# Editing a minibinder against a bacterial AhpC/TSA domain protein

The target is a bacterial alkyl hydroperoxide reductase subunit C/thiol specific antioxidant domain-containing protein.

Target sequence: MERQTAPEWQTTAWLNTPDPLSLDRLRGQVVLLHAFQMLCPGCVASGIPQAQRVAKLFAGAPLAVVGLHTVFEHHEAMQLPSLRAFLHEYRVTFPVGVDAPGPEGSPMPQTMAAYNMRGTPTTLLFDAQGNLRKHAFGAHDDLLLGAEIQVLLSEVGNEEAASDLAPVQTPESAEPCSPEHCELGS

Starting binder sequence: GPLTPEEKRENRKQFRAFLRVAQSMLARNQAMLKTDGGGIADMLRRHIPATKHQIRMAKRMLRALQ

This is the structural model for those sequences.
């Protein structure tokens, strides 16, 4: 039984990198791909800042953080000049690719379509062999994401130990309010 | 190098479109926050400042292109 390779990214431009990136070129590194639209409020308020924190936290590890600007609405507002201004304004320094437009009549770009993304933000994690290990729409907890990345990093250079991404267990209970803290979400 | 006149016109068109969309999103989110008594209010409070920042950015870019 052969494992199916993750679809290669289809891009028309790259910013913050001297050369186009791809899964093939990033072999040997864990990859976090953050799919976003610059006008998506969840991307701006949560997703981009989380990708930046990941890049900082794992600096020096074999991890590549990559943005994918994948536009499926308001196309006239989100072309390359706006994207350059956005990346500068928000101090985004990790590489960002521009998703290739879909076929005539489709608003959905090619990479978005190939991964069947539901929208933005979407987080993908790939292991060092280019296998897709996480595909998640929406906002994600920093601690869980960090743990998932660390699991994949522990597999780098050890093919025999590689496993499916398993849920990282967190402490099972949140305590009710105490003098020093309150229950989360309340 | 400096932008050509055609590049300036194209950039102004894009930033105007960007500004229109961001202003529409802001208005929708502010209206929803006024009527929402629950679970999305915190999300809206995070999103509104982000959208306001984008509006300021777009206006600054448009001024620089005059």
């Amino acid at each position: 039984m052969e494992r199916q390779t993750a679809p290669e990214w289809q891009t028309t431009a790259w910013l913050n990198t001297p050369d186009p990136l791809s899964l093939d070129r990033l072999r040997g590194q864990v990859v976090l791909l953050h799919a976003f639209q610059m006008l998506c409020p969840g991307c701006v308020a949560s997703g981009i800042p989380q990708a930046q924190r990941v890049a900082k936290l794992f600096a020096g590890a074999p991890l590549a953080v990559v943005g994918l600007h994948t536009v499926f609405e308001h196309h006239e507002a989100m072309q390359l000049p706006s994207l350059r201004a956005f990346l500068h304004e928000y101090r985004v320094t990790f590489p960002v690719g521009v998703d290739a437009p879909g076929p005539e009549g489709s608003p959905m770009p090619q990479t978005m379509a190939a991964y069947n993304m539901r929208g933005t933000p979407t987080t993908l994690l790939f292991d060092a062999q280019g296998n897709l290990r996480k595909h998640a729409f929406g906002a994600h907890d920093d601690l869980l994401l960090g743990a998932e990345i660390q699991v994949l990093l522990s597999e780098v250079g050890n093919e025999e130990a590689a496993s499916d991404l398993a849920p990282v267990q967190t402490p099972e209970s949140a305590e009710p309010c105490s003098p020093e803290h309150c229950e989360l979400g309340s | 190098g400096p932008l050509t006149p055609e590049e300036k016109r194209e950039n102004r068109k894009q930033f105007r479109a960007f500004l229109r969309v961001a202003q529409s999103m802001l208005a929708r989110n502010q209206a929803m926050l006024k009527t929402d008594g629950g679970g999305i209010a915190d999300m809206l409070r995070r999103h509104i400042p982000a959208t306001k920042h984008q509006i300021r950015m777009a206006k600054r870019m448009l001024r620089a292109l005059q």

All structures and binding changes described here are computational predictions rather than laboratory observations.

## 1. F18->P/R60->M

Would you keep the binder mutant F18->P/R60->M or drop it? Drop it; predicted binding falls far below that of the reference, the best design so far, which here is the starting binder.

In the reference, F18 on the binder's helix 1 rests against target M38 and L39, while R60 on helix 2 forms a salt bridge with target E89. The mutant cannot be placed reliably on the target. Proline probably disrupts helix 1, since it cannot donate a backbone hydrogen bond, though this mutant alone cannot separate the edits.

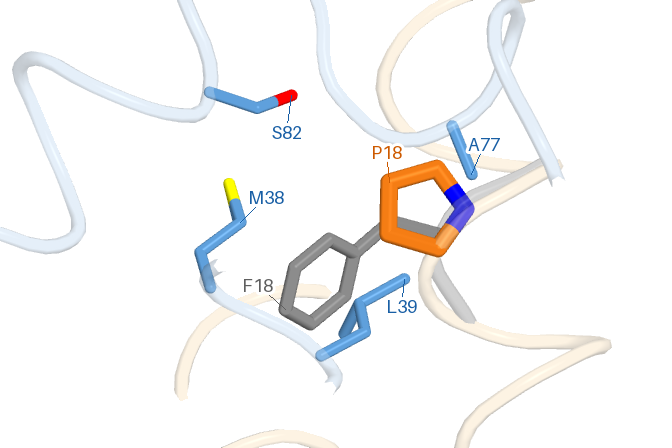
F18->P near target M38, L39, A77 and S82, with the old side chain gray, the new one orange and target residues blue. Only one of the repeated predictions is pictured each time, with dashes for its possible hydrogen bonds; a bond that most other predictions lack is treated as absent in the text.

## 2. H47->Y

Should H47->Y be avoided? Not necessarily; it is predicted to be neutral.

On helix 2, tyrosine keeps histidine's contacts with target P41 and G42 and also reaches A45, while binder Q54 picks up target L39. The larger ring appears to fit without adding any benefit, so the reference stands.

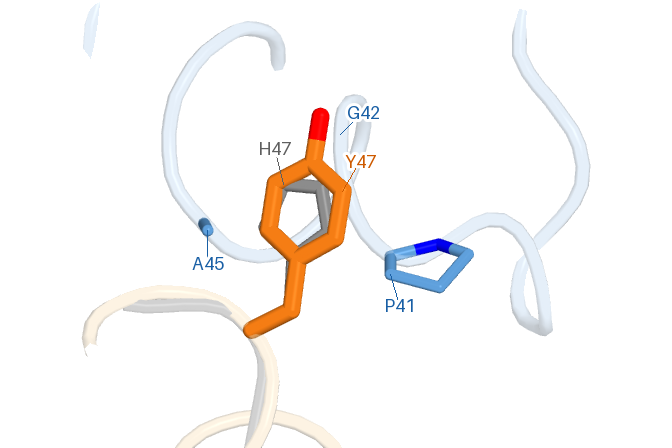
H47->Y beside target P41, G42 and A45.

## 3. A17->G

What does A17->G do to the binder's predicted affinity? It lowers it, so A17 stays.

This helix 1 alanine nestles against target E76 and A77, whereas glycine only grazes A77. Losing the methyl group probably costs both packing and helix stability. Binder Q14 gains contact with target A77 and hydrogen bonds to S82 and the Q79 backbone, but these do not compensate.

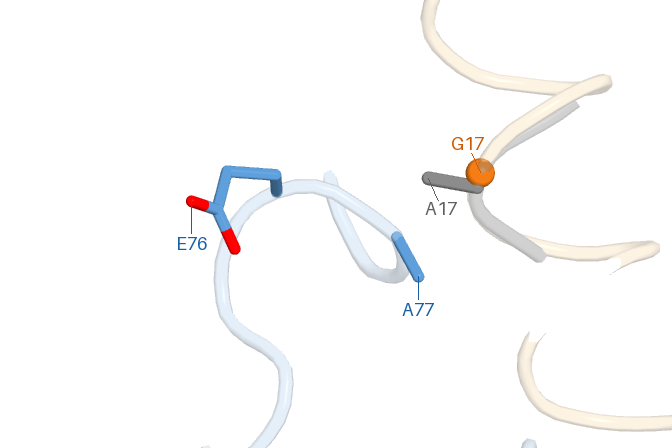
A17->G beside target E76 and A77.

## 4. F15->N/A17->I

If we introduce F15->N/A17->I, should we expect the binder to improve? No, expect a steep decline; neither edit is kept.

On helix 1, F15 lies against target S82 and A85, but asparagine merely brushes S82. Isoleucine retains alanine's contacts with target E76 and A77. The cause could be a polar group replacing a hydrophobic one at position 15, a branched side chain crowding position 17, or both.

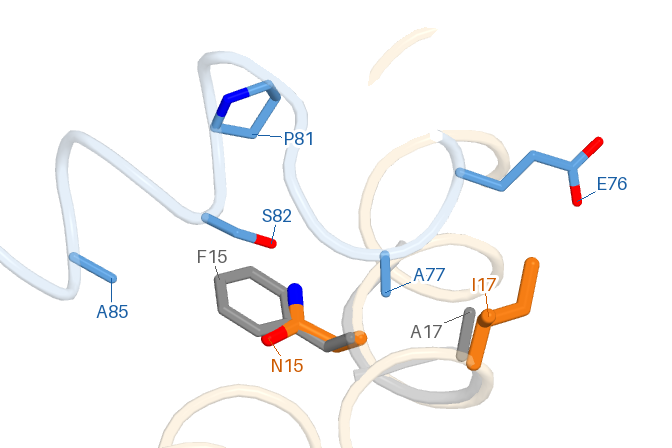
F15->N/A17->I with target E76, A77, P81, S82 and A85.

## 5. F18->A

Assume F18->A is introduced. Is binding predicted to drop? No, it is predicted to stay level, and the reference is unchanged.

Alanine loses target M38 but still meets L39. Meanwhile, binder Q14 and Q54 gain hydrogen bonds to target S82 and Y90, respectively, and binder M57 reaches target F86. These adjustments may offset the missing ring. Unlike proline, alanine also suits a helix.

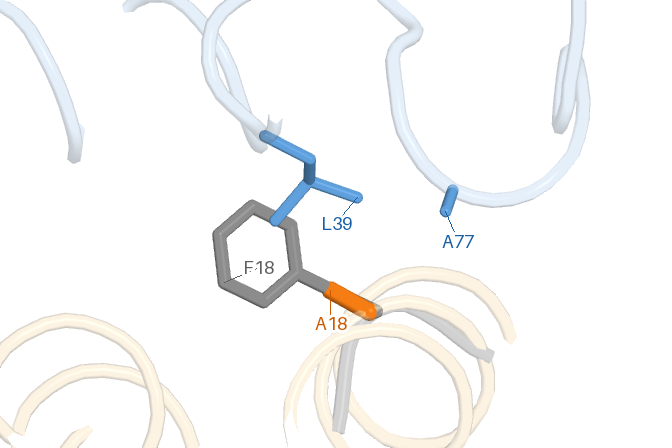
F18->A near target L39 and A77, with the old binder overlaid on the new pose.

## 6. T51->Y

Is the T51->Y mutant worth pursuing? Not for binding, which is computed to be about the same; T51 stays.

On helix 2, tyrosine turns threonine's glancing contact with target P41 into real packing. However, binder M25 loses its hold on target L39 and P41, so the mutant seems to trade one hydrophobic contact surface for another.

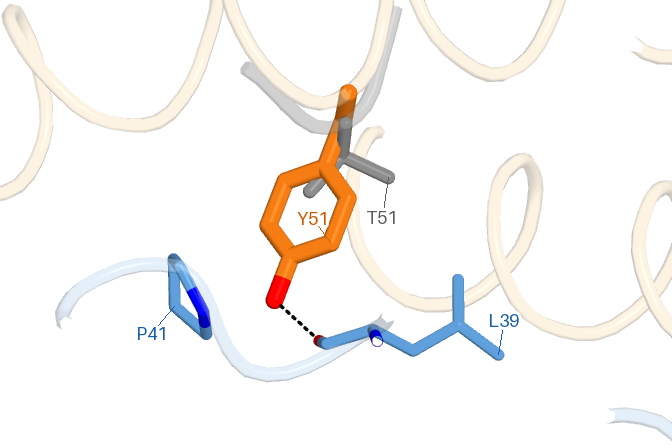
T51->Y beside target L39 and P41.

## 7. M57->F

Would you keep the M57->F mutant or drop it? Keep it; predicted binding improves, and it becomes the reference.

M57 on helix 2 sits against target A85 and E89. Phenylalanine keeps both and adds target F86, suggesting that a rigid aromatic ring fills this patch better than a flexible chain. Other gains may contribute: binder Q14 now hydrogen-bonds to the side chain and backbone of target S82, and binder H47 meets target E180.

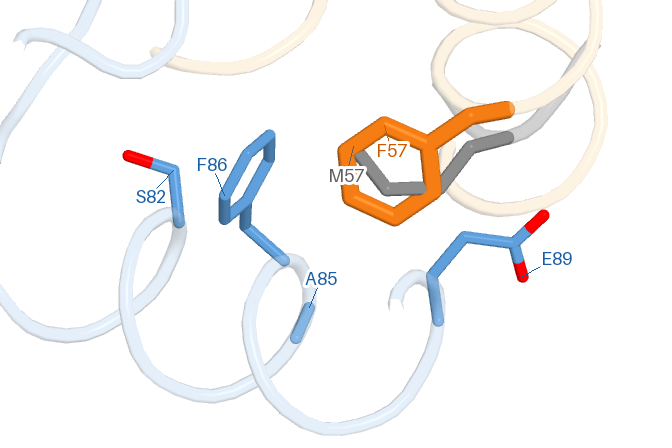
M57->F with target S82, A85, F86 and E89.

## 8. R60->M

Should R60->M by itself be avoided? Not necessarily; modelled binding is about level with the new reference, which keeps R60.

Methionine gives up the salt bridge and scarcely reaches target E89, and binder H53 loses its packing against that glutamate. The salt bridge may be worth little because water competes for both charges. This result also points toward proline as the trouble in mutant 1, although the reference has changed since then.

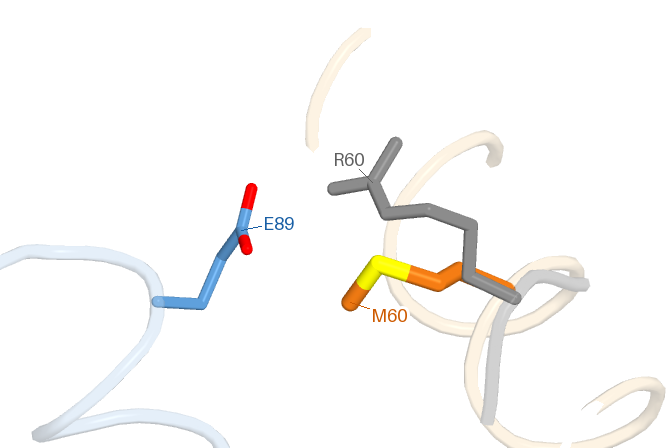
R60->M beside target E89.

## 9. F15->M/Q54->E

What does F15->M/Q54->E do to affinity? Nothing meaningful; predicted affinity holds steady, and neither edit is adopted.

Methionine touches target S82 more lightly than F15 does, and binder Q14 loses its hydrogen bond to that serine's backbone. On helix 2, Q54 donates a hydrogen bond to the backbone of target M38; charged glutamate cannot, and leans on target L39 instead. Compared with mutant 4, this hints that position 15 can spare its ring if it stays hydrophobic, though the accompanying edits differ.

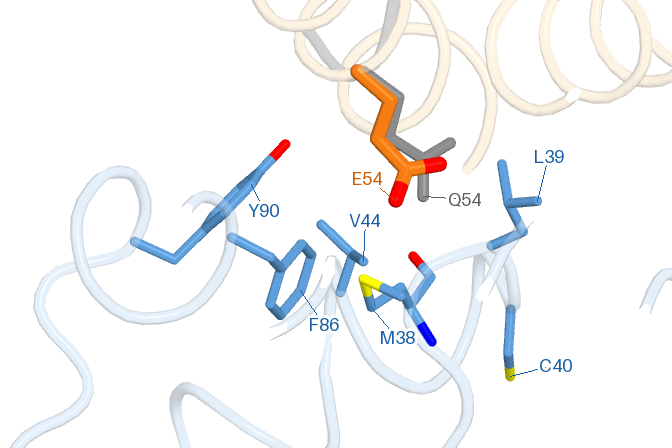
Q54->E among target M38, L39, C40, V44, F86 and Y90.

## 10. Q14->I/M25->I

If we introduce Q14->I/M25->I, should we expect the binder to improve? Yes, improvement is expected, and both helix 1 edits join F57 in the reference.

I14 gives up glutamine's hydrogen bonds to target S82, keeps Q79 and P81, and adds A77. I25 only skims target L39 and P41, where methionine packs closely. Nonpolar packing at position 14 may be worth more than hydrogen bonds that water could also supply, but neither edit is tested alone, so the credit belongs to the pair.

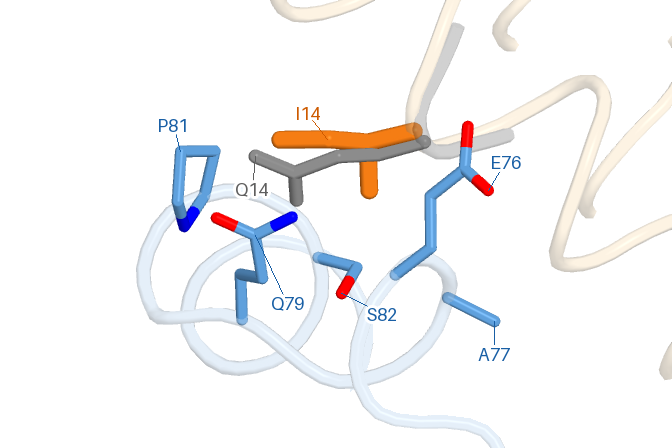
Q14->I with target E76, A77, Q79, P81 and S82.

## 11. E10->H

Assume E10->H is introduced. Is binding predicted to drop? No, it is predicted to hold level, so E10 remains.

Glutamate and histidine alike make only marginal contact with target Q79. This early part of helix 1 lies at the rim of the interface, where removing a negative charge apparently matters little.

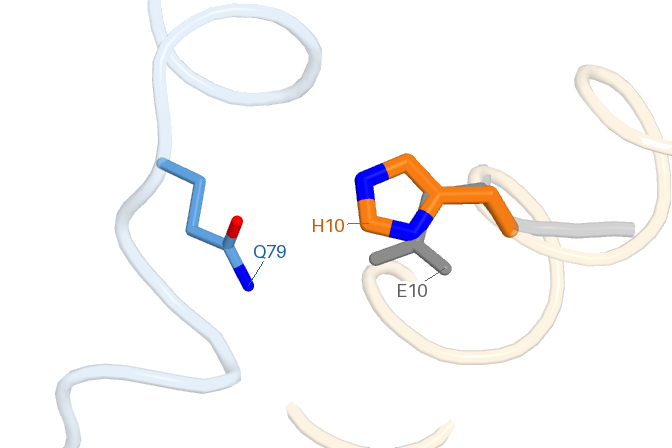
E10->H near target Q79.

## 12. H53->E

Is the H53->E mutant worth pursuing? Not for binding; the prediction hardly moves, and H53 stays.

H53 on helix 2 hydrogen-bonds to target E89 and rests against Y90. Glutamate loses both interactions and puts its own negative charge near target E89. That looks unfavorable, and the contacts do not explain why it is tolerated.

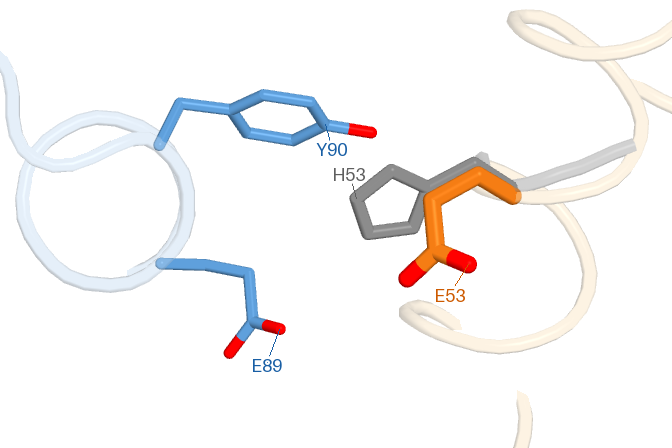
H53->E beside target E89 and Y90.

## 13. F18->L/Q54->A

Would you keep F18->L/Q54->A or drop it? Either way, predicted binding doesn't appreciably shift, and the reference carries on without it.

Leucine holds target L39 but lets go of M38. Alanine loses Q54's hydrogen bond to the target M38 backbone and has only faint contact with Y90. Together with mutants 5 and 9, this suggests that the interactions with target M38 are dispensable.

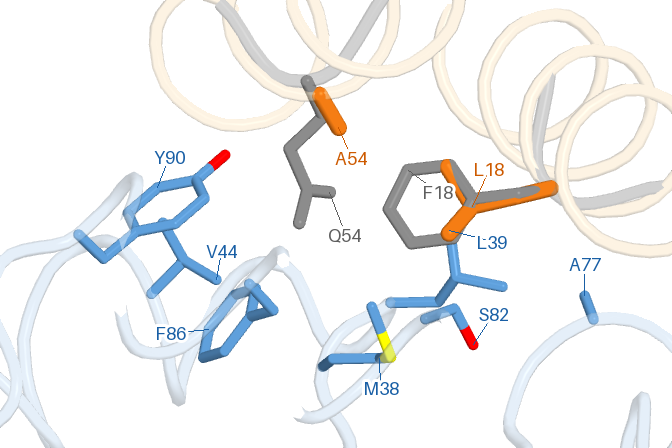
F18->L/Q54->A with target M38, L39, V44, A77, S82, F86 and Y90.

## 14. E10->D/N29->G

Should E10->D/N29->G be avoided? Not necessarily; the pair is computed to be neutral, leaving the reference as it is.

On helix 1, E10 just reaches target Q79 and N29 just reaches target P41. Their shorter replacements make no lasting contact with the target. Glycine may be tolerated here, unlike at position 17, because there is so little packing to lose.

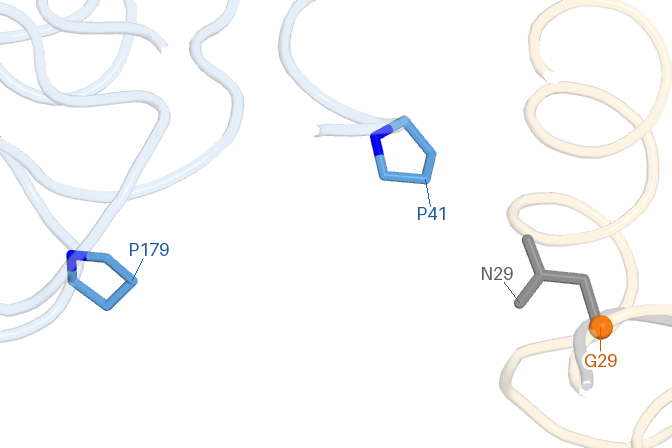
N29->G near target P41 and P179.

## 15. H47->I/M61->Q

What does H47->I/M61->Q do to affinity? Nothing of note is predicted, and neither helix 2 edit carries forward.

H47 lies against target P41 and A45 and hydrogen-bonds to the P179 backbone. Isoleucine keeps P41 and meets target E180, but loses A45 and the hydrogen bond. Glutamine loosens M61's contact with target A85. As in mutant 2, position 47 seems to accept different side chains that reach target P41.

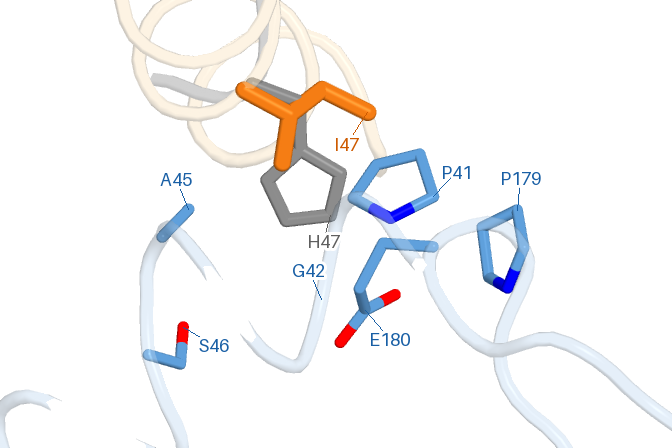
H47->I among target P41, G42, A45, S46, P179 and E180.

## 16. K13->R

If we introduce K13->R, should we expect the binder to improve? No, expect no meaningful change; K13 stays.

Both side chains carry a positive charge on helix 1, and both only brush target E76. Arginine forms no salt bridge there, which may be why the exchange makes little difference.

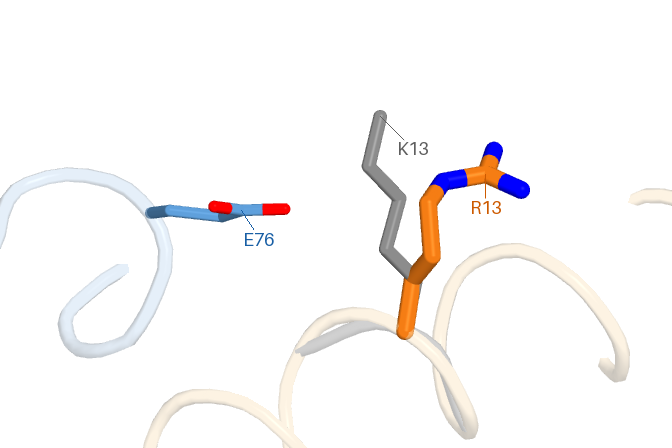
K13->R near target E76.

## 17. N29->L/L44->I

Assume N29->L/L44->I is introduced. Is binding predicted to drop? No, it is predicted to stay about even, and the reference holds.

L29 loses asparagine's slight contact with target P41. On helix 2, L44 rests on target P179, whereas isoleucine, which branches closer to the backbone, finds no consistent partner. Both lost contacts appear to be peripheral.

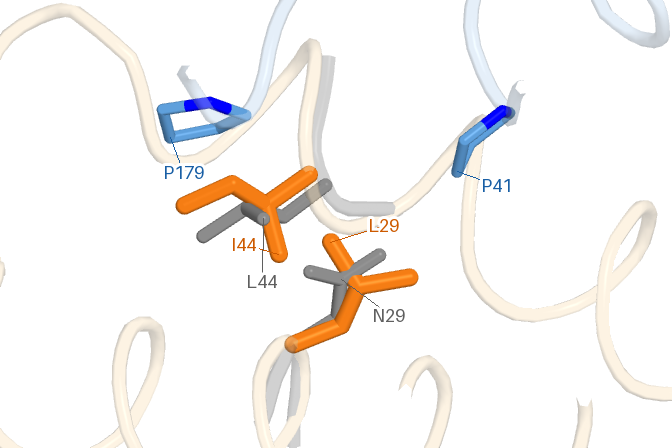
N29->L/L44->I near target P41 and P179.

## 18. R46->K

Is the R46->K mutant worth pursuing? Not for binding, which is expected to be essentially unchanged; R46 remains.

Arginine and lysine each barely reach target A45 from helix 2. The edit preserves the positive charge at a position that seems to contribute little to the interface.

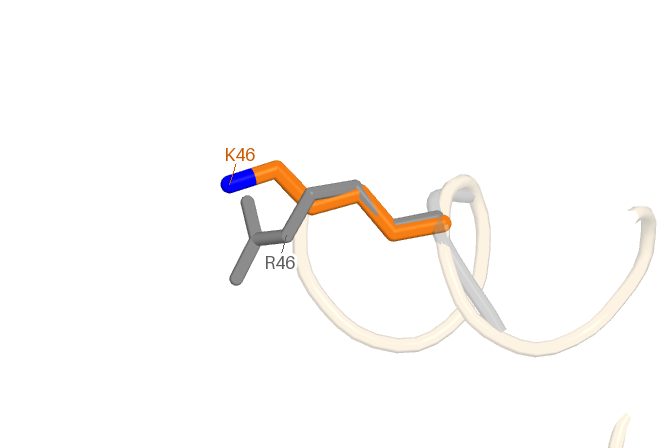
R46->K, with no target residue close enough to be drawn.

## What the predictions favor

The best design overall is mutant 10, which carries Q14->I/M25->I/M57->F. It is predicted to bind far better than the starting binder, and its interface is modelled with confidence.

Final binder sequence: GPLTPEEKRENRKIFRAFLRVAQSILARNQAMLKTDGGGIADMLRRHIPATKHQIRFAKRMLRALQ

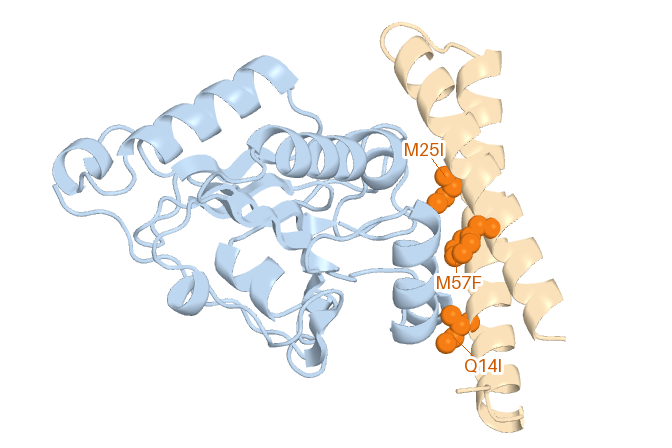
The final complex, with the target pale blue, the binder pale orange and the side chains that differ from the start as orange spheres.

The predictions favor well-fitted nonpolar side chains along the target's E76 to E89 stretch. The clearest case is phenylalanine at binder position 57, against target A85, F86 and E89. Isoleucines at binder positions 14 and 25 are favored as a pair, with I14 covering target A77, Q79 and P81. Binder N11, V21, M43 and A50 also line the interface, but their preferences are untested.

The polar interactions of binder H47, H53, Q54 and R60 can each be lost in mutants with little predicted change, and position 18 accepts smaller nonpolar residues that still reach target L39. The edits tried at binder rim positions 10, 13, 29, 44 and 46 bring no gain.

On the binder's helix 1, the predictions favor keeping a hydrophobic side chain at 15 and a small alanine at 17. They argue against glycine at 17, against asparagine at 15 combined with isoleucine at 17, and, by inference, against a helix-breaking proline at 18.